# Side-chain replacements in an antibody against an HxlR-type protein

A lysine on one helix of the target lay where the antibody's heavy chain (HC) and light chain (LC) met, with an aromatic ring from each resting against it. The target was an HTH hxlR-type domain-containing protein from Bacteroidota, and the binder was an Fv. Every structure and binding effect described here was computed, not measured.

Target sequence: MYQRKIPIDYNCGLIVAMEVVGSKWKFCILDEISKGKTRPRDLLNAITGITRRVLQQQLKELEFHGMIGKTSYAEVPLRVEYHLTETGKSLLPLISAVDKWGLEFAPQLKTVLETTPTS

Starting Fv: VH: EVQLVQSGAEVKKPGASVKVSCKASGYTSLILFIHWVRQAPGQGLEWIGGILPIFGFAYYRRKFQGRVTMTADTSTSTVYMELSSLRSEDTAVYYCARFPDDSPLFKDKRAYWGQGTLVTVSS VL: DVQVTQSPSSLSASVGDRVTITCRSSQSPSESDGANYVSWYLHKPGKAPQLLIYDISKRASGVPDRFSGSGSGTDFTLTISSLQPEDFATYYCLQLSYYSDTFGQGTKVEIK

This is the structural model for those sequences.
Amino acid sequence: MYQRKIPIDYNCGLIVAMEVVGSKWKFCILDEISKGKTRPRDLLNAITGITRRVLQQQLKELEFHGMIGKTSYAEVPLRVEYHLTETGKSLLPLISAVDKWGLEFAPQLKTVLETTPTS
Amino acid sequence: EVQLVQSGAEVKKPGASVKVSCKASGYTSLILFIHWVRQAPGQGLEWIGGILPIFGFAYYRRKFQGRVTMTADTSTSTVYMELSSLRSEDTAVYYCARFPDDSPLFKDKRAYWGQGTLVTVSS
Amino acid sequence: DVQVTQSPSSLSASVGDRVTITCRSSQSPSESDGANYVSWYLHKPGKAPQLLIYDISKRASGVPDRFSGSGSGTDFTLTISSLQPEDFATYYCLQLSYYSDTFGQGTKVEIK
Repeated sequence: MYQRKIPIDYNCGLIVAMEVVGSKWKFCILDEISKGKTRPRDLLNAITGITRRVLQQQLKELEFHGMIGKTSYAEVPLRVEYHLTETGKSLLPLISAVDKWGLEFAPQLKTVLETTPTS
Repeated sequence: EVQLVQSGAEVKKPGASVKVSCKASGYTSLILFIHWVRQAPGQGLEWIGGILPIFGFAYYRRKFQGRVTMTADTSTSTVYMELSSLRSEDTAVYYCARFPDDSPLFKDKRAYWGQGTLVTVSS
Repeated sequence: DVQVTQSPSSLSASVGDRVTITCRSSQSPSESDGANYVSWYLHKPGKAPQLLIYDISKRASGVPDRFSGSGSGTDFTLTISSLQPEDFATYYCLQLSYYSDTFGQGTKVEIK
């Protein structure tokens, strides 16, 4: 069993939020589920650059934290579909705001990264 | 234990507005939607909209868009629904509700409903 | 907006009967958020609605085993395996999406 190295400061909402959604892909995963990408293969196809292993791990973490639920259908092969819980739905306005801010900032980030010397 | 307690019955004339309150007591969470549902006499249940109290963010059924406003006072754990330009067909019992959450964060898988508020629109 | 149609609108049944109520959404998977899920409520005059089934097939706390839910896509079913005297009521499905919710028109279950 693995213990958390840094205790959570439960009086800092930013630290609490980062524990739940602070991985590179979690906002993208939640957003795509809200758009109807409910199966792991659909998520894998919708999110550029995510690997199957990383997707599976982040789905597990989101489920553990209570942001998503899943329905398993007894089929061959087994079919799993994900959905946002009511708690997960509460993140949608936040995800929208972060996406909007990110799109507005994108030209500046591109400029910084393109003008940074190689090596 | 969660309880949703609504304001009392109201009688209004056509063209007026009504503002119904819904105060949560017991366990409360600002990150769960509070929904508003009505039932007119002899009719089924009709979803009006829902508000996320922490952000004051609301979704409304298209039929009510432009006539309904939902707000929250997080310091008192109270949400409000205001319906304007009232007509006789708006006569109904109005409920606030919290729907169940599928996450393991909530072991009690129940919906919670207010007692209902009768709004009567008549001349 | 999504429209939800229940069938039948009413039925008459006896204690012990198996009752099946269906709920159909007008929204296809390509027109929705992709996940269509349904809750089922029991409603009696003068009382608040009572949750029976959430998330398509999960029984709410304290709901007897005779109630079950199933379905996928746009078609959902509530089954009461052996109707009891307290089950005579109006039943509603509620289709949940991420940006709006829609009740079916209701199914009244009456004593024969």

Numbering runs sequentially along each chain rather than following an antibody scheme. Initially, CDR-H3 lay against the target loop bearing Thr85 and the adjoining Glu86 and Thr87. CDR-H2 covered target Ser90 and Pro93 further along the helix, and the shared lysine was target Lys89. Each mutant was built on the baseline, the best design up to that point.

## HC Phe99Trp

Compared with the starting design, the HC Phe99Trp mutant was predicted to bind better. The CDR-H3 phenylalanine had made no steady contact, whereas tryptophan packed against target Glu86. The larger indole probably spanned a gap that the phenyl ring could not. This mutant became the baseline.

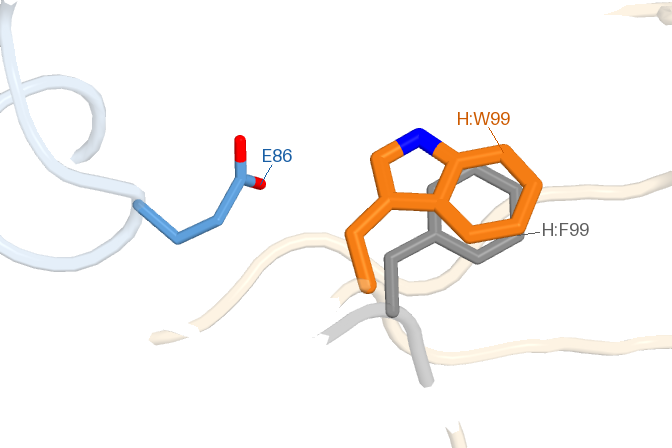
HC Phe99Trp, with the old side chain in gray, the new one in orange and target Glu86 in blue. Only one of the repeated predictions is pictured each time, with dashes for its possible hydrogen bonds; the text goes by what most predictions agree on, which may be fewer bonds.

## HC Leu52Phe and HC Phe55Trp

In the model, HC Leu52Phe with HC Phe55Trp appeared to weaken binding. Both CDR-H2 residues reached further: HC Phe52 added target Lys89 to its contacts, and HC Trp55 hydrogen-bonded to the target Ser90 backbone while covering Pro93 and Leu94. However, HC Ile31 lost its backbone hydrogen bond to target Ser90, and HC Phe33 left target Lys89. The extra bulk may have displaced CDR-H1, and the pair was dropped.

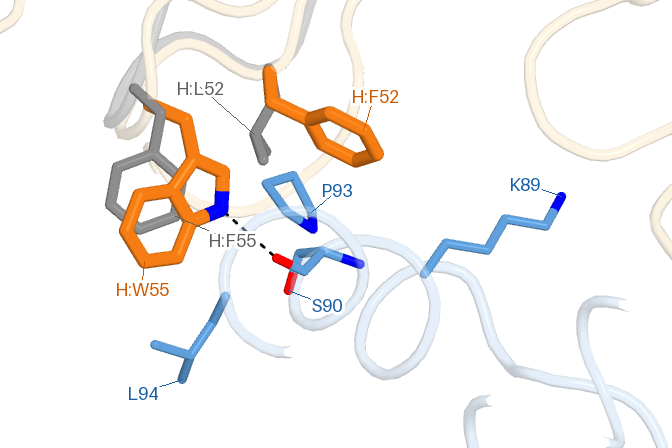
HC Leu52Phe and HC Phe55Trp beside target Lys89, Ser90, Pro93 and Leu94.

## LC Asn36His

With LC Asn36His in place, predicted binding was about the same as the baseline's. This CDR-L1 asparagine had only grazed target Thr38, and histidine found no steady partner, so there seemed little to gain or lose. Asparagine stayed.

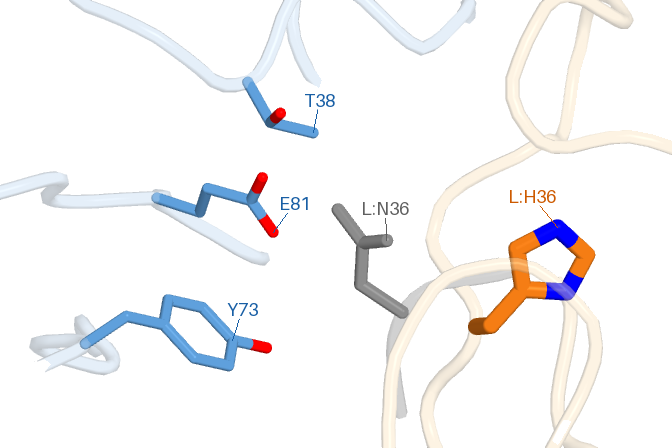
LC Asn36His with target Thr38, Tyr73 and Glu81.

## HC Phe57Thr and LC Ser97Gly

For HC Phe57Thr with LC Ser97Gly, computed binding went up. The smaller threonine still rested on target Pro93. In CDR-L3, serine had scarcely reached target Lys89, but glycine made a backbone hydrogen bond to it, perhaps because losing the side chain let the main chain approach. HC Asp102 lost its hydrogen bond to target His83. Both replacements were carried forward, their separate contributions unknown.

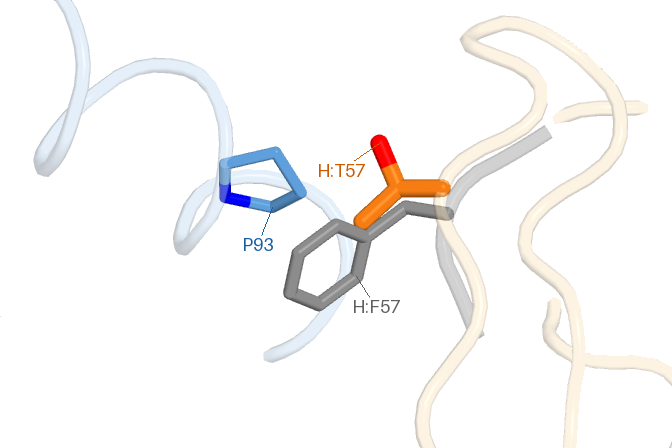
HC Phe57Thr against target Pro93.

## HC Tyr59Phe and LC Tyr37His

The mutant carrying HC Tyr59Phe and LC Tyr37His was judged equivalent to the baseline in predicted binding. Removing the HC Tyr59 hydroxyl ended a marginal contact with target Pro93. LC His37 preserved the packing against target His83 and added a hydrogen bond, and HC Asp102 regained its own bond to that residue. These bonds may only have repaid the cost of displacing water. Neither replacement was kept.

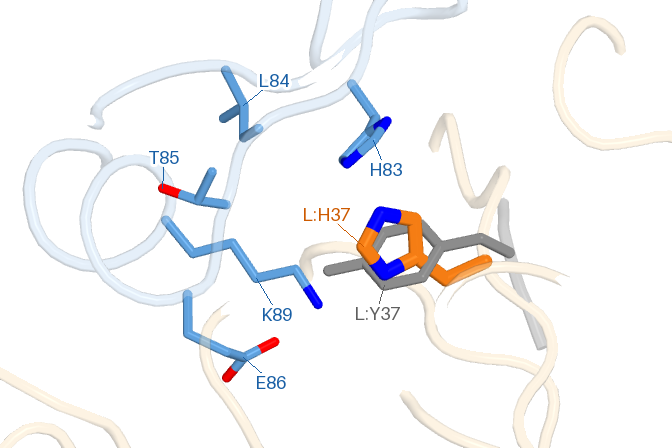
LC Tyr37His with target His83 through Glu86, and Lys89.

## HC Phe106Tyr and LC Tyr37Ile

Together, HC Phe106Tyr and LC Tyr37Ile appeared to improve binding in the model. Either ring at HC 106, in CDR-H3, merely brushed target Thr87, and the CDR-L1 isoleucine packed against target His83 as tyrosine had. HC Asp102 recovered its hydrogen bond to that histidine, while LC Tyr98 lost contact with target Leu92. The same bond had returned in the previous mutant without benefit, so the contacts did not readily explain the gain. Both replacements joined the baseline.

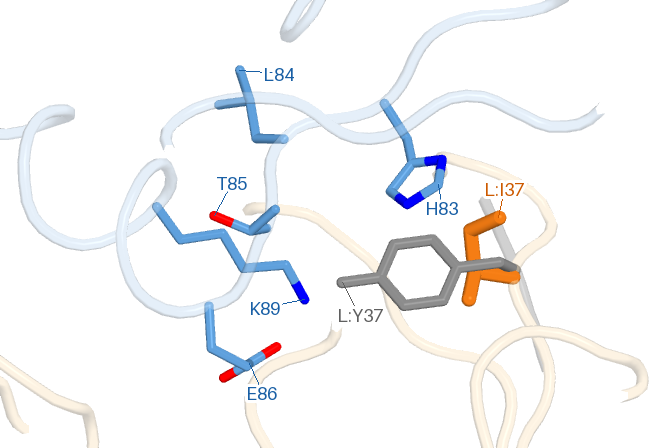
LC Tyr37Ile with target His83 through Glu86, and Lys89.

## HC His35Lys and LC Ile56His

With HC His35Lys and LC Ile56His, the Fv was predicted to engage the target about as well as the baseline did. Both original residues had made only glancing contacts. The CDR-H1 lysine formed a salt bridge with target Glu86 but sat near target Lys89, so attraction and repulsion may have cancelled. The CDR-L2 histidine packed against target Thr71 and hydrogen-bonded to Tyr73. The baseline stood.

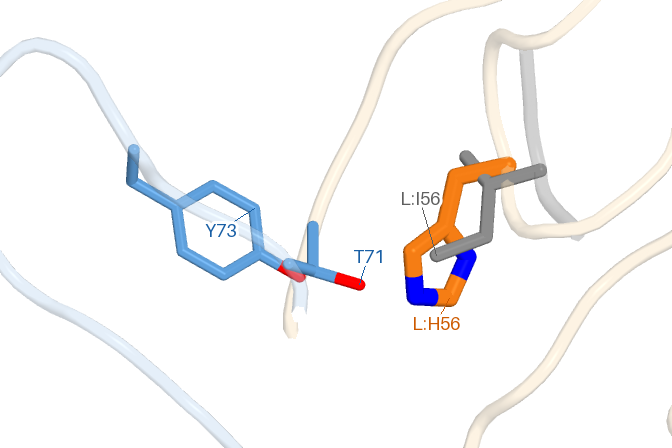
LC Ile56His beside target Thr71 and Tyr73.

## HC Thr57Tyr and LC Leu96Asp

Predicted binding went down for HC Thr57Tyr with LC Leu96Asp. Tyrosine simply maintained the contact with target Pro93. In CDR-L3, leucine had lightly touched target Glu86 and Lys89, whereas aspartate formed a salt bridge with the lysine and brought negative charge near the glutamate. That repulsion was a plausible cost, although the tyrosine could also have contributed. Both were discarded.

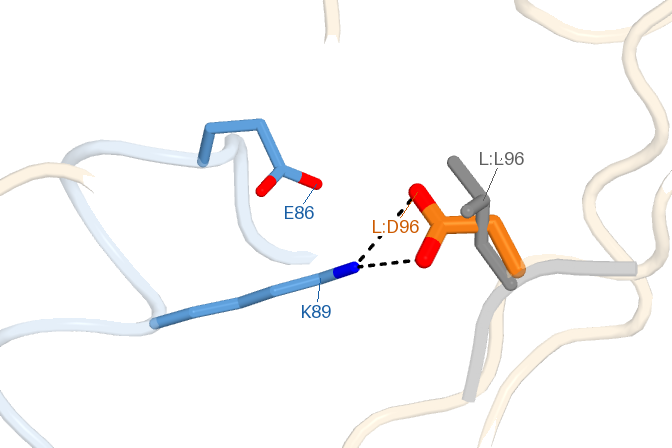
LC Leu96Asp beside target Glu86 and Lys89.

## LC Ser32Tyr and LC Tyr98Leu

Set against the baseline, the mutant with LC Ser32Tyr and LC Tyr98Leu was predicted to bind worse. LC Tyr98 had nestled among target Ser34, Leu84 and Lys89 and hydrogen-bonded to the Leu84 backbone. Leucine touched only target Ser34 and Leu92 and made no such bond. The new CDR-L1 tyrosine reached target Lys37 and Asp42, apparently without compensating. The pair was not retained.

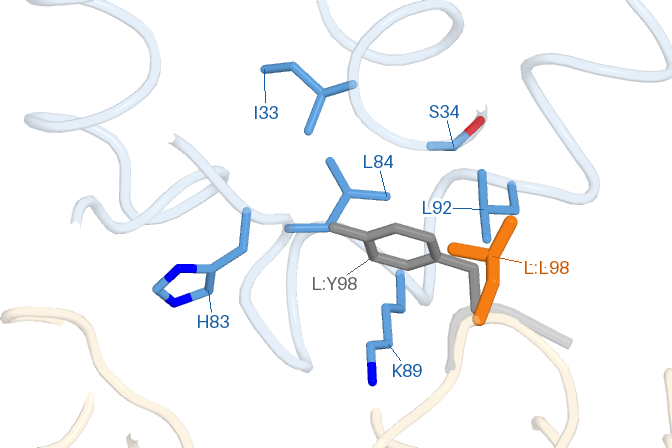
LC Tyr98Leu among target Ile33, Ser34, His83, Leu84, Lys89 and Leu92.

## HC Trp99Asn and HC Asp101Ser

In the model, HC Trp99Asn with HC Asp101Ser left the Fv far worse at binding. In the baseline, both residues packed against target Glu86, and the aspartate hydrogen-bonded to target Thr87 and to the backbone of Glu86 and Thr87. The mutant could not be placed reliably, so its contacts were unknown, but the smaller side chains presumably undermined this CDR-H3 anchor. Neither was kept.

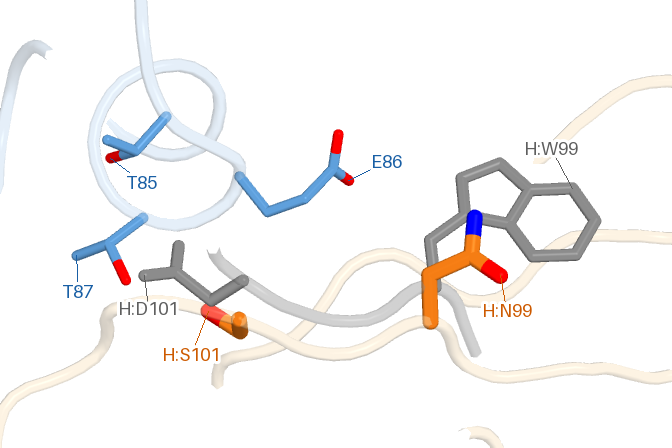
HC Trp99Asn and HC Asp101Ser, laid onto the baseline pose, with target Thr85, Glu86 and Thr87.

## HC Trp99Asn and LC Asp55Thr

With HC Trp99Asn and LC Asp55Thr in place, predicted binding was far below the baseline's. Again no trustworthy pose emerged. LC Asp55, in CDR-L2, had only skimmed target Thr71 and His83, so suspicion fell on the tryptophan lost in both mutants, though that replacement was never tested alone. The baseline was unchanged.

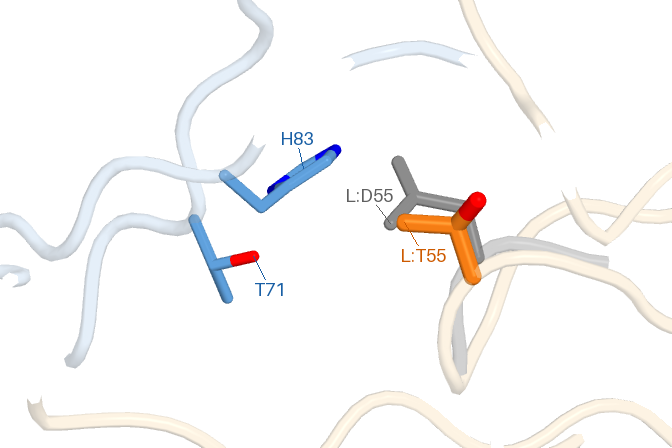
LC Asp55Thr, laid onto the baseline pose, with target Thr71 and His83.

## HC Leu52Asn and HC Phe55Ile

For HC Leu52Asn with HC Phe55Ile, computed binding fell. Leucine had covered target Ser90 and Pro93, but asparagine hardly reached Ser90. Isoleucine kept the contact with target Pro93 and added Leu94. Some packing appeared elsewhere, yet HC Asp102 and HC Leu105 let go of target His83 and Gly66, respectively. A polar amide may have suited the proline's nonpolar ring poorly. The pair was set aside.

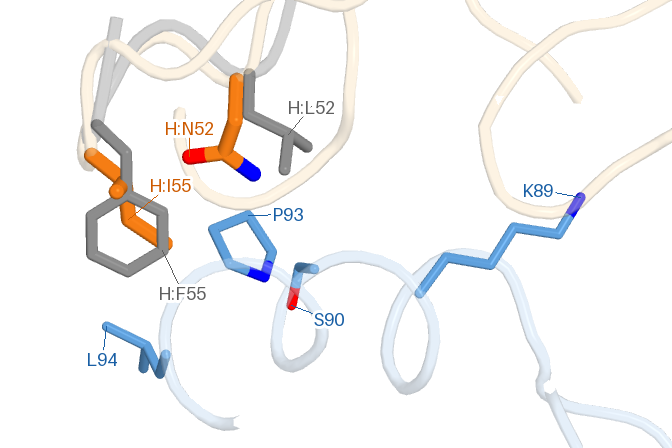
HC Leu52Asn and HC Phe55Ile beside target Lys89, Ser90, Pro93 and Leu94.

## HC Ile31Ser and LC Gly97Tyr

The mutant combining HC Ile31Ser and LC Gly97Tyr was judged worse than the baseline in modelled binding. The CDR-H1 serine gained a backbone hydrogen bond to target Ser90. Tyrosine, however, lost glycine's bond to target Lys89 and found no steady contact, while HC Asp101 lost its bond to the target Glu86 backbone. This fitted the idea that LC 97 needed to be small, and the baseline stayed as it was.

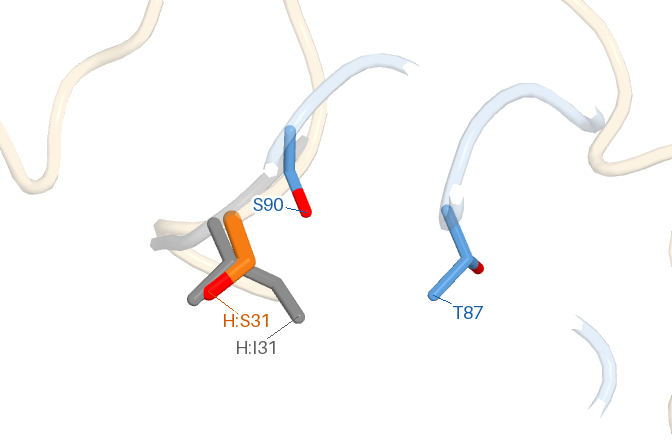
HC Ile31Ser near target Thr87 and Ser90.

## HC Asp101Leu

HC Asp101Leu alone appeared to weaken binding in the model. Leucine made none of aspartate's hydrogen bonds and only brushed target Thr87. Neighbouring CDR-H3 residues also lost their hold on target His83 and Gly66. Backbone amides at the start of a helix commonly welcome a carboxylate, which probably explained the preference. Aspartate was retained.

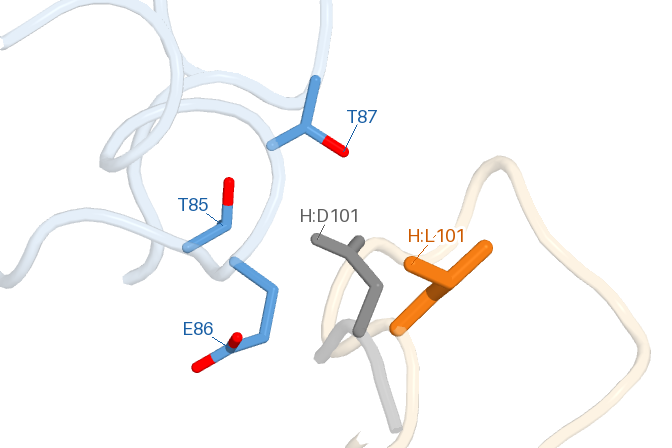
HC Asp101Leu beside target Thr85, Glu86 and Thr87.

## HC Leu52Lys and LC Ile56Leu

With HC Leu52Lys and LC Ile56Leu, the Fv was predicted to engage the target far worse than the baseline did. It had no reliable pose from which to read contacts. The LC replacement was conservative and at a marginal contact, so the likelier cause was a charge where HC Leu52 had packed against target Ser90 and Pro93. Neither replacement was adopted.

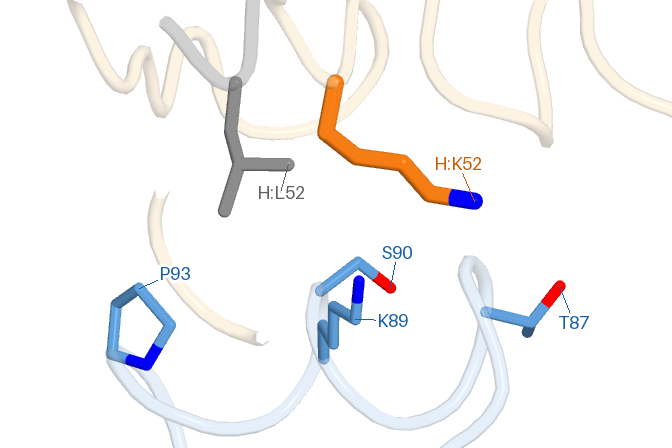
HC Leu52Lys, laid onto the baseline pose, with target Thr87, Lys89, Ser90 and Pro93.

## The resulting Fv and the target's preferences

The best design carried HC Phe57Thr, HC Phe99Trp, HC Phe106Tyr, LC Tyr37Ile and LC Ser97Gly. It was predicted to bind far better than the start, with moderate confidence in the modelled interface.

Final Fv: VH: EVQLVQSGAEVKKPGASVKVSCKASGYTSLILFIHWVRQAPGQGLEWIGGILPIFGTAYYRRKFQGRVTMTADTSTSTVYMELSSLRSEDTAVYYCARWPDDSPLYKDKRAYWGQGTLVTVSS VL: DVQVTQSPSSLSASVGDRVTITCRSSQSPSESDGANIVSWYLHKPGKAPQLLIYDISKRASGVPDRFSGSGSGTDFTLTISSLQPEDFATYYCLQLGYYSDTFGQGTKVEIK

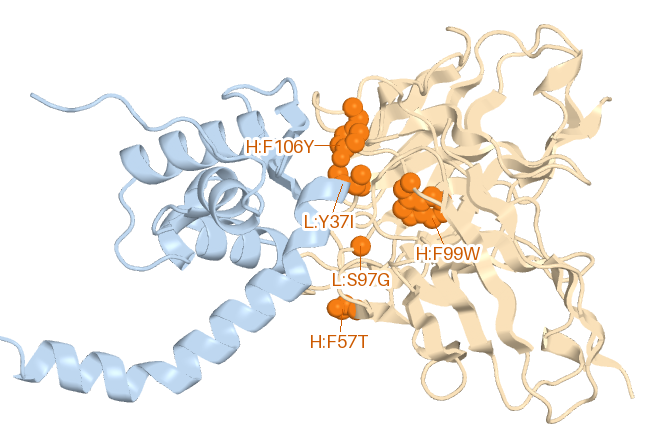
The final complex, with the target in pale blue, the Fv in pale orange and side chains that differ from the start as orange spheres.

The predictions favored a CDR-H3 anchored on target Glu86 and Thr87, with tryptophan at HC 99 for packing and aspartate at HC 101 for hydrogen bonding. Single replacements supported both choices. Paired replacements suggested, less firmly, a medium-sized nonpolar residue at HC 52 over target Ser90 and Pro93, glycine at LC 97 beside target Lys89, and tyrosine at LC 98 against target Leu84. Aromatic rings were dispensable at HC 57 and LC 37.

The predictions disfavored shrinking the CDR-H3 anchors, enlarging HC 52 and HC 55 together, and pairs that made HC 52 polar or charged. Mutants that placed a new charge of either sign near both target Glu86 and Lys89 brought no predicted gain, probably because whatever attracted one repelled the other.